The starting design was a 122-residue nanobody, modelled against an XRE family transcriptional regulator from Bacteroidota. It lay along a target helix and reached over to a neighbouring strand.

Target sequence: MESPSHLRHIGAMVKQAREYRGLSQEKLAENAALRRATIVDIELGKTNFEINTLVRIASALNFYLDVNLTPAD

Starting nanobody: QVQLQESGGGSVQAGGSLKLSCAASGRLIDDTMIGWFRQAPGQDREFVATIVGSWLSSYADSVKGRFTISRDNAKNTGYLQMNSLKPEDTAVYYCAAVDIDDLGFRGGFKYWGQGTQVTVSS

Numbering runs sequentially along each chain, without an antibody scheme. At one end of the helix, the binder's Asp31 in CDR1 formed a salt bridge with the target's Arg8, while Val52, Trp55 and Leu56 of CDR2 gathered around the target's His9. Met33 and CDR3 covered the middle, and the framework met the target's Tyr20 and strand. Every structure here, and every verdict on a mutation, was computed rather than measured. Each candidate was built from, and compared with, the best design so far, the incumbent.

The first candidate carried Gly53→Asp and Ser58→Gly in CDR2. Gly53 had grazed the target's His9, and Ser58 its Met13 and Phe63. Predicted binding was greatly reduced. No reliable pose emerged, so contacts could not explain why.

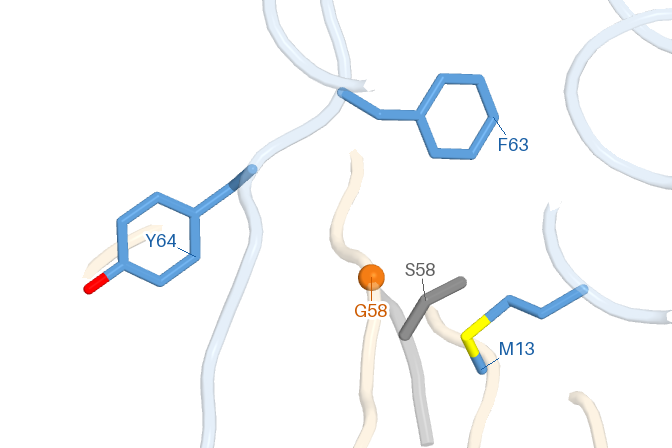
Ser58→Gly beside the target's Met13, Phe63 and Tyr64, with old side chains in gray, new ones in orange and target residues in blue. In every panel, a dashed line is a polar contact in that particular model; the discussion ignores those that don't recur across predictions.

Next came Trp55→Leu with Ile100→Glu. Trp55 had rested against the target's His6, His9 and Ile10, also hydrogen-bonding to His9, while Ile100 lay against its Arg8 and Ala12. This candidate ranked far lower and could not be placed with confidence. Shrinking one hydrophobic side chain and charging another probably cost too much packing.

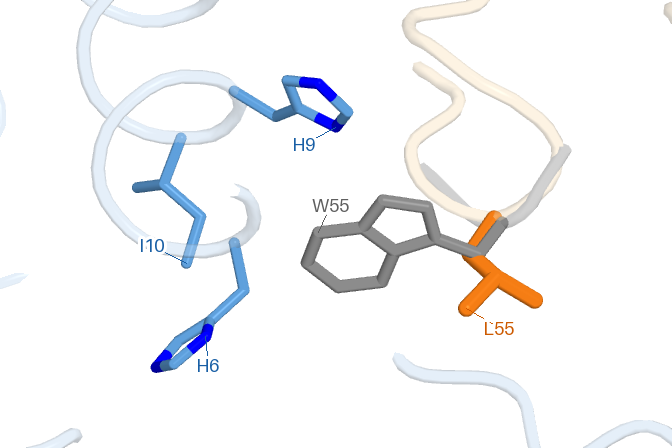
Trp55→Leu, laid onto the earlier pose, with the target's His6, His9 and Ile10.

Asp30→Gln and Gly53→Ser changed residues that only brushed the target's His9. The calculation strongly disfavored the pair, and the pose was uncertain. Such light contacts explain little, though glycine may allow a loop shape that other residues resist.

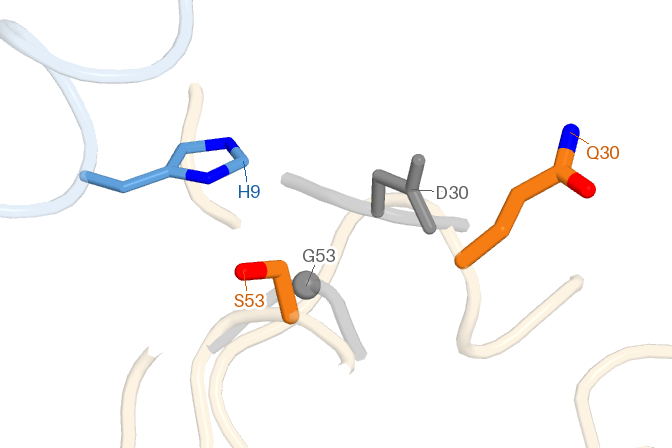
Gly53→Ser and Asp30→Gln, laid onto the earlier pose, near the target's His9.

Tyr59→His was combined with Phe105→Glu. Tyr59 had skimmed the target's Asp66, and Phe105, in CDR3, had no lasting contact. Predicted binding improved, and this became the incumbent. His59 lay against the target's Tyr64, formed a backbone-to-backbone hydrogen bond with it, and hydrogen-bonded to Asp66. Glu105 came lightly against the target's Lys15 and Glu19. Better strand pairing or the removal of an idle hydrophobic ring could have helped.

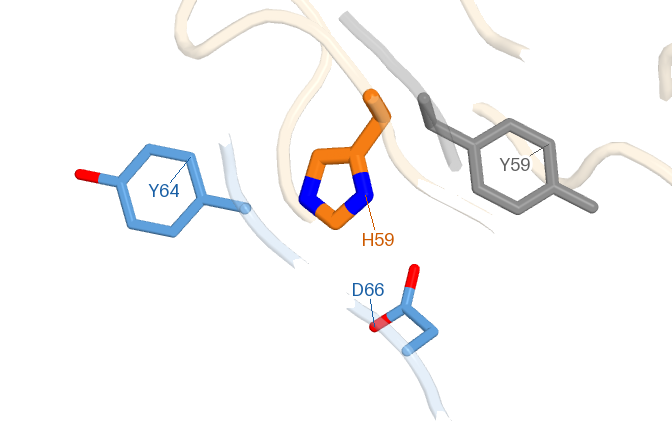
Tyr59→His with the target's Tyr64 and Asp66.

Asp31→Tyr and His59→Asn followed. Asp31 had bonded to the target's Arg8 and His9, and His59 to its Tyr64 and Asp66. The result was a much poorer predicted binder, without a dependable pose. Tyrosine cannot form the salt bridge, but either mutation might have been responsible.

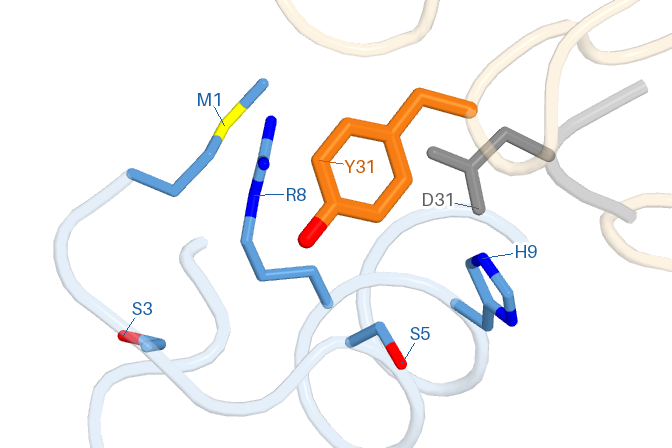
Asp31→Tyr with the target's Met1, Ser3, Ser5, Arg8 and His9.

Another candidate paired Met33→Gln with Ser57→His. Met33 had covered the target's Ala12, Met13 and Gln16, and Ser57 had paired its backbone with that of the target's Asp66. Predicted binding was essentially unchanged, and the incumbent stayed. Gln33 hydrogen-bonded to the target's Gln16, while His57 merely grazed its Met13. The framework lost contacts with the target's Tyr20 and Phe63, perhaps offset as Glu105 reached its Arg18 and Gln25 and Thr50 its Met13.

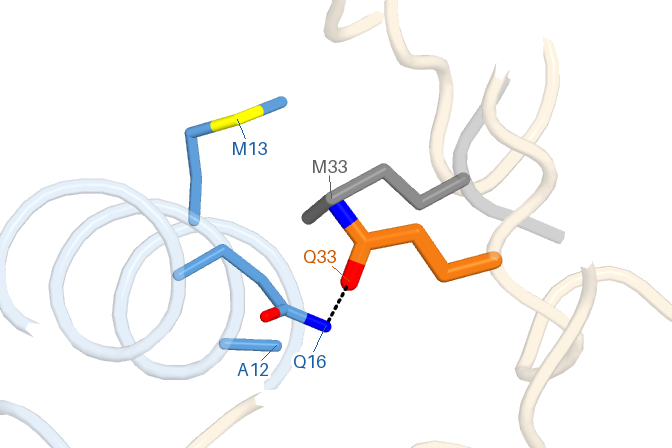
Met33→Gln with the target's Ala12, Met13 and Gln16.

In CDR1, Asp30→Ser and Asp31→Tyr replaced, respectively, a faint contact with the target's His9 and the bonds to its Arg8 and His9. Together they were predicted to weaken binding severely. Again no trustworthy pose appeared. Asp31→Tyr had now accompanied a steep fall with different partners, suggesting that the aspartate mattered.

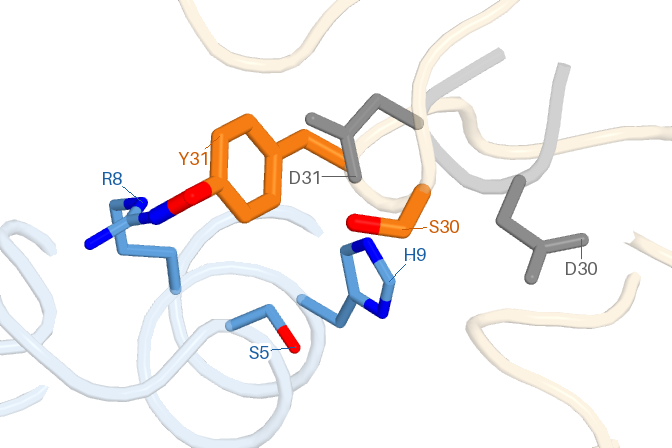
Asp31→Tyr and Asp30→Ser with the target's Ser5, Arg8 and His9.

Ser58→Leu came with His59→Tyr, a return to the original residue. Ser58 had lightly touched the target's Met13, Phe63, Tyr64 and Leu65, while His59 bonded to its Tyr64 and Asp66. This candidate ranked higher and became the incumbent. Leu58 nestled among the target's Met13, Phe63 and Leu65, probably filling a hydrophobic patch too large for serine, although Leu56 lost touch with Leu65. Tyr59 kept the backbone bond to the target's Tyr64, so that pairing did not require histidine.

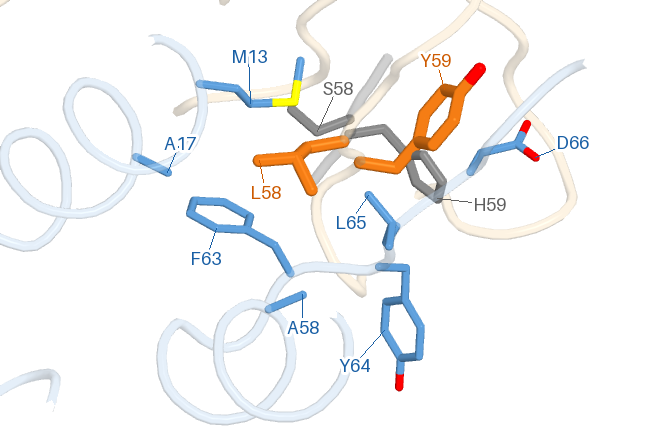
Ser58→Leu and His59→Tyr with target residues including Met13, Phe63, Tyr64, Leu65 and Asp66.

Gly53→Ala was tried with Phe109→Asn. The glycine had brushed the target's His9, and the phenylalanine had leaned on its Gln16. Predicted binding was reduced. Ala53 made the same faint contact, and Asn109 made none that lasted. Despite new polar contacts elsewhere, Trp55 lost its hydrogen bond to the target's His9, and CDR3 lost backbone bonds to its Lys15 and Glu19, suggesting that both loops had shifted.

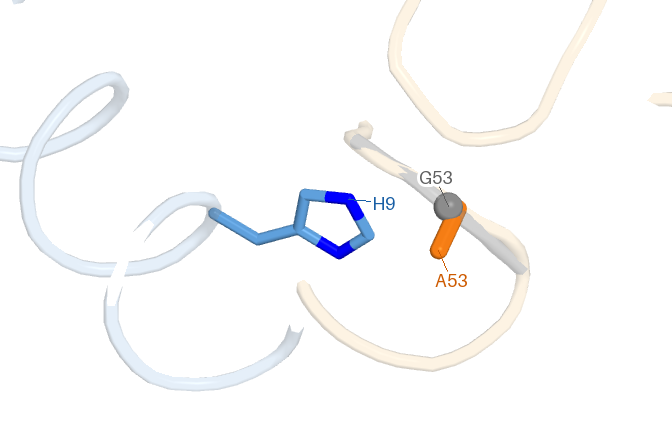
Gly53→Ala beside the target's His9.

Then came Thr50→Leu and Leu103→Ile. Thr50 had skimmed the target's Met13 and Gln16, and Leu103 had sat against its Ala12 and Gln16. The calculation favored the pair, which was carried forward. Leu50 still touched only lightly, while Ile103 lay against the target's Lys15 and Gln16. Leu56 gained contact with the target's His9, and Gly108 a backbone bond to its Gln16, although Met33 left its Met13 and other CDR3 backbone bonds disappeared. The gain may have reflected a better overall fit along the helix.

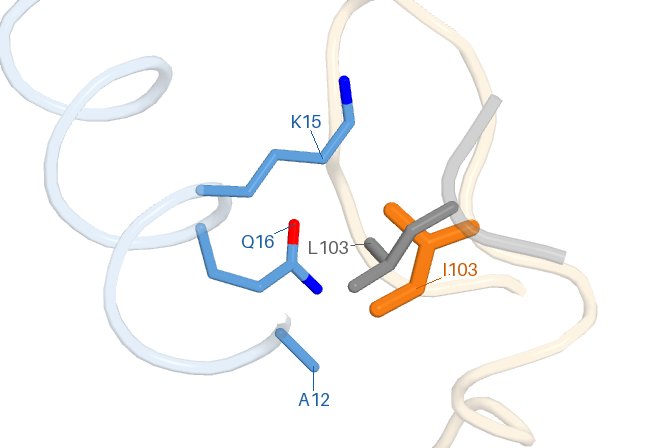
Leu103→Ile with the target's Ala12, Lys15 and Gln16.

Asp30→Gln returned, now with Arg106→Phe. Asp30 had grazed the target's His9, and Arg106 had formed a salt bridge with its Glu19. The candidate ranked lower. Gln30 found no stable partner, Phe106 only brushed the target's Glu19, and Leu56 slipped from its His9. The missing charge pair was a plausible cause.

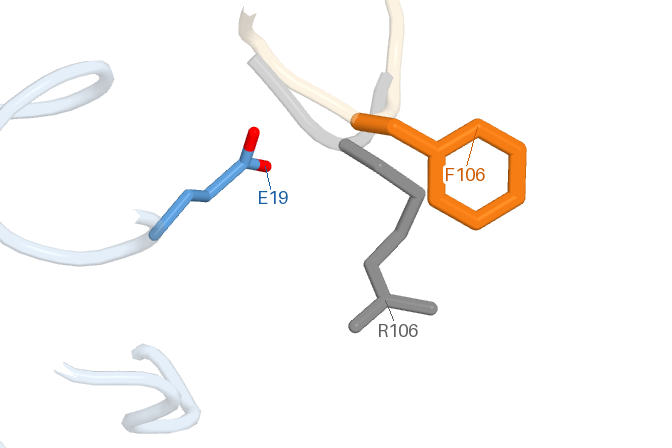
Arg106→Phe beside the target's Glu19.

Leu58→Met and Arg106→His altered the residue lodged among the target's Met13, Phe63 and Leu65 and the one paired with its Glu19. They were predicted to weaken binding. Met58 shifted toward the target's Gln16, Ala17 and Tyr20, keeping Phe63, and the framework contacts around Tyr20 rearranged. His106, shorter than arginine and usually neutral, hardly reached the target's Glu19. Either change could have contributed.

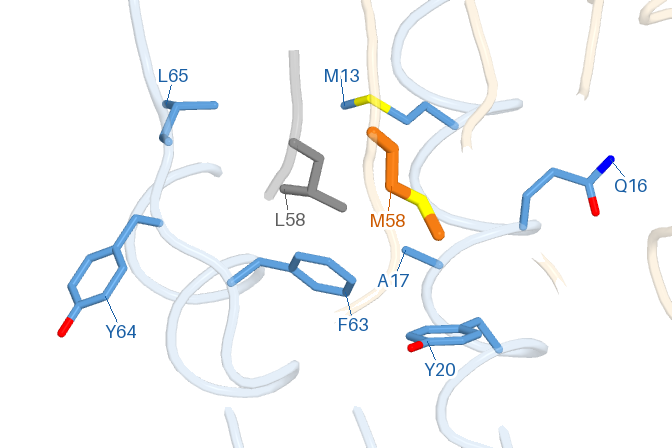
Leu58→Met with target residues including Met13, Gln16, Ala17, Tyr20, Phe63 and Leu65.

Leu50→Asn was paired with Phe109→Asp. Both old residues had lightly touched the target's Gln16, and Leu50 also its Met13. Predicted binding fell sharply. Asn50 kept those slight contacts and Asp109 had no persistent ones, while Trp55 and Leu56 stopped resting against the target's His9. The local contacts did not explain so large a drop; the hydrophobic side chains may have supported the binder's own loops.

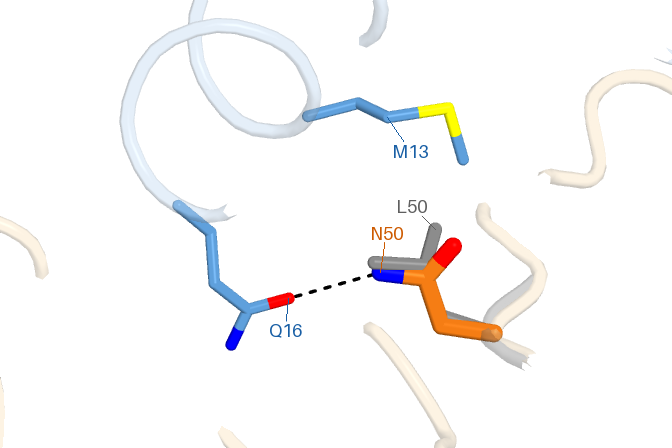
Leu50→Asn with the target's Met13 and Gln16.

With Gly53→Arg and Leu58→Met, the changes fell beside the target's His9, which the glycine grazed, and on its Met13, Phe63 and Leu65 patch, which the leucine occupied. This was a far poorer predicted binder. Met58 no longer reached the target's Leu65. Arg53 and Ile100 pressed against the target's His9, while Trp55 and Leu56 lost their hold on it, as though crowded out.

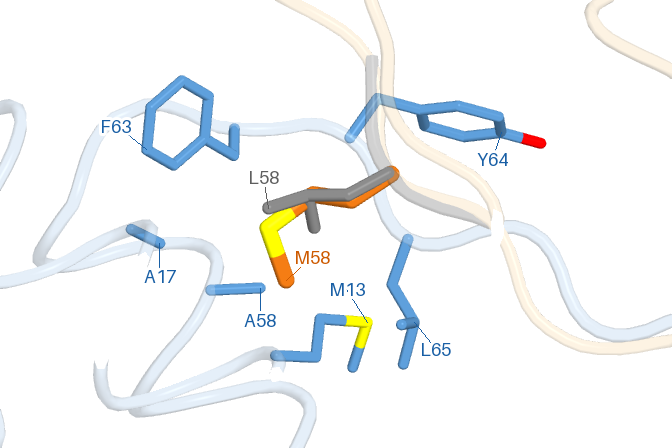
Leu58→Met with target residues including Met13, Phe63 and Leu65.

Leu58→Tyr was tested alongside Ile103→Leu. Leu58 had contacted the target's Met13, Phe63 and Leu65, and Ile103 its Lys15 and Gln16. The pair ranked much lower. Tyr58 kept the patch and added a hydrogen bond to the backbone of the target's Ala17, while Leu103 lay against its Ala12 and Lys15. However, Trp55 and Leu56 lost their packing against the target's His9, and Gly108 its bond to Gln16. The bulkier ring may have displaced CDR2.

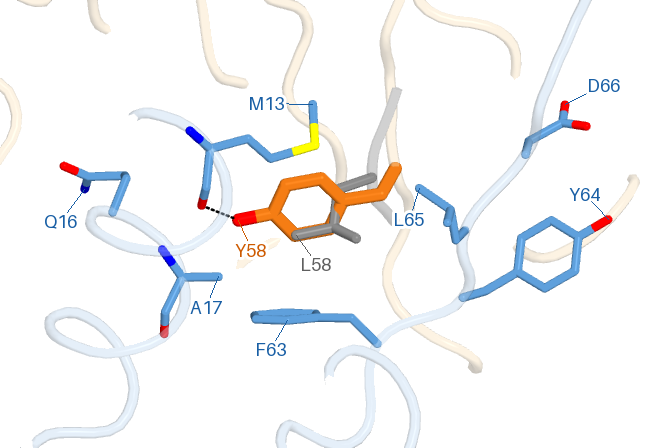
Leu58→Tyr with target residues including Met13, Ala17, Phe63 and Leu65.

In CDR3, Gly104→Pro and Glu105→Gly replaced residues that met the target's Lys15, the former faintly and the latter through a backbone hydrogen bond. Predicted binding stayed about the same, and the incumbent was retained. Both contacts survived, suggesting that the glutamate side chain contributed little.

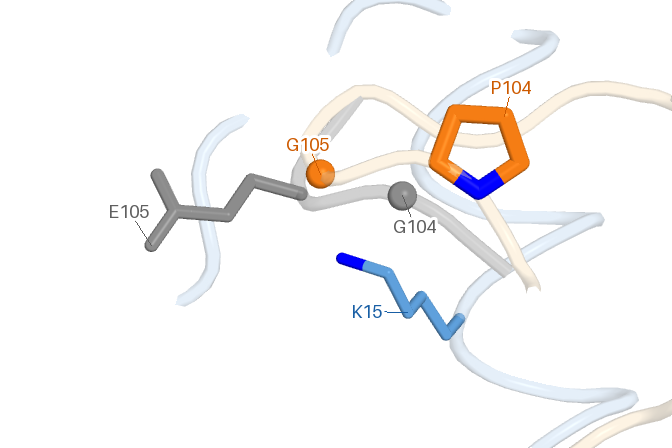
Glu105→Gly and Gly104→Pro beside the target's Lys15.

Val52→Pro and Gly53→His lay at the target's His9, which the valine rested against and the glycine brushed. The calculation heavily disfavored them. Both new residues contacted the target's His9, and Pro52 also its Met13, but Trp55 and Leu56 lost their grip on His9. The echo of the Arg53 candidate suggested crowding, though proline could also have bent the loop.

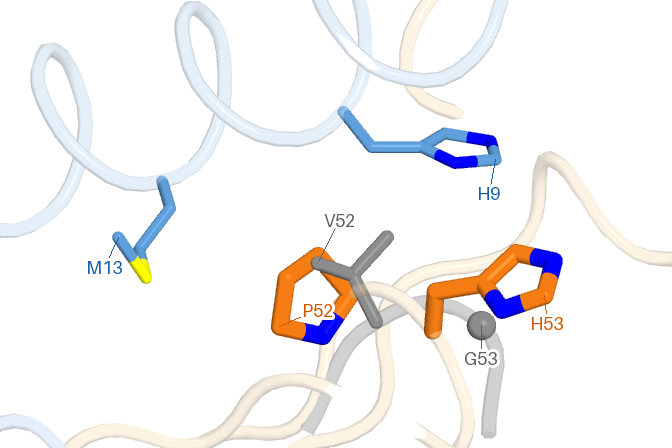
Val52→Pro and Gly53→His with the target's His9 and Met13.

Asp31→Leu and Arg106→Ser replaced the residues that formed salt bridges with the target's Arg8 and Glu19, respectively. Predicted binding was greatly reduced. Leu31 made no sustained contact, and Ser106 scarcely met the target's Glu19. The framework's Phe37 and Phe47 lost contacts with the target's Tyr20, and a new salt bridge from Asp61 to its Arg21 apparently could not compensate.

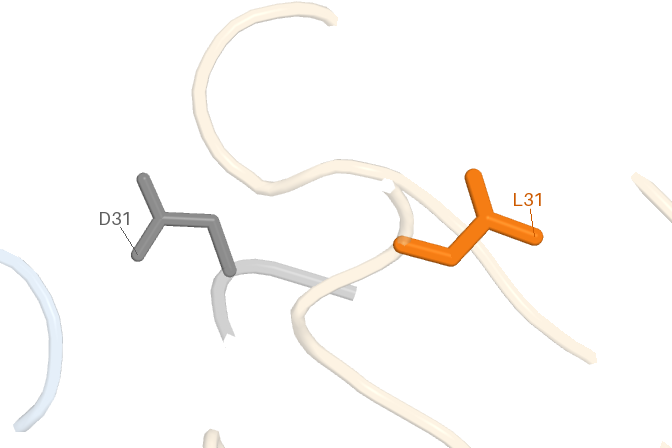
Asp31→Leu, with the old binder laid onto the new pose and no target residue near enough to draw.

The best design overall therefore carried Thr50→Leu, Ser58→Leu, Leu103→Ile and Phe105→Glu. It ranked far higher than the start, with a confidently predicted interface.

Final nanobody: QVQLQESGGGSVQAGGSLKLSCAASGRLIDDTMIGWFRQAPGQDREFVALIVGSWLSLYADSVKGRFTISRDNAKNTGYLQMNSLKPEDTAVYYCAAVDIDDIGERGGFKYWGQGTQVTVSS

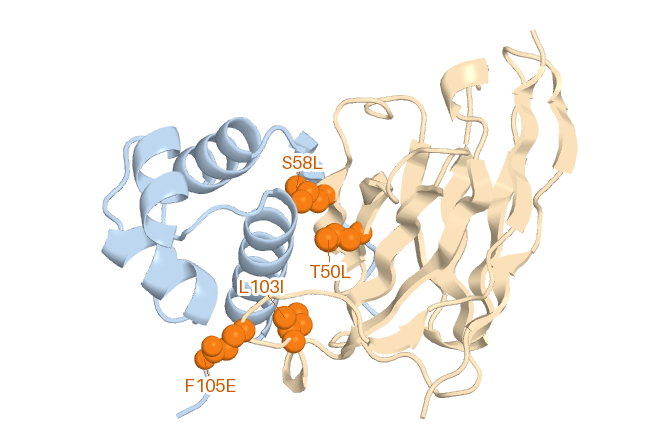
The final complex, with the target in pale blue, the binder in pale orange and side chains that differ from the start as orange spheres.

Mutations always came in pairs, so lessons about single positions remain inferences. The predictions favored a binder held along the helix by opposite charges: Asp31 facing the target's Arg8, and Arg106 facing its Glu19. They favored an aromatic Trp55 and aliphatic Val52 and Leu56 around the target's His9, with glycine at 53 to leave room or let the loop turn. For the target's Met13, Phe63 and Leu65 patch, leucine at 58 fared best, while candidates with methionine, tyrosine or glycine there ranked lower. Beside it, the binder's residues 55, 57 and 59 paired backbones with the target's strand at Asn68, Asp66 and Tyr64.

The calculation also preferred designs with hydrophobic side chains at binder positions 50, 100, 103 and 109, and tolerated changes at 33, 57, 104 and 105. It argued against removing either salt bridge, adding a side chain at 53, or gaining new contacts at the cost of the hold of Trp55 and Leu56 on the target's His9.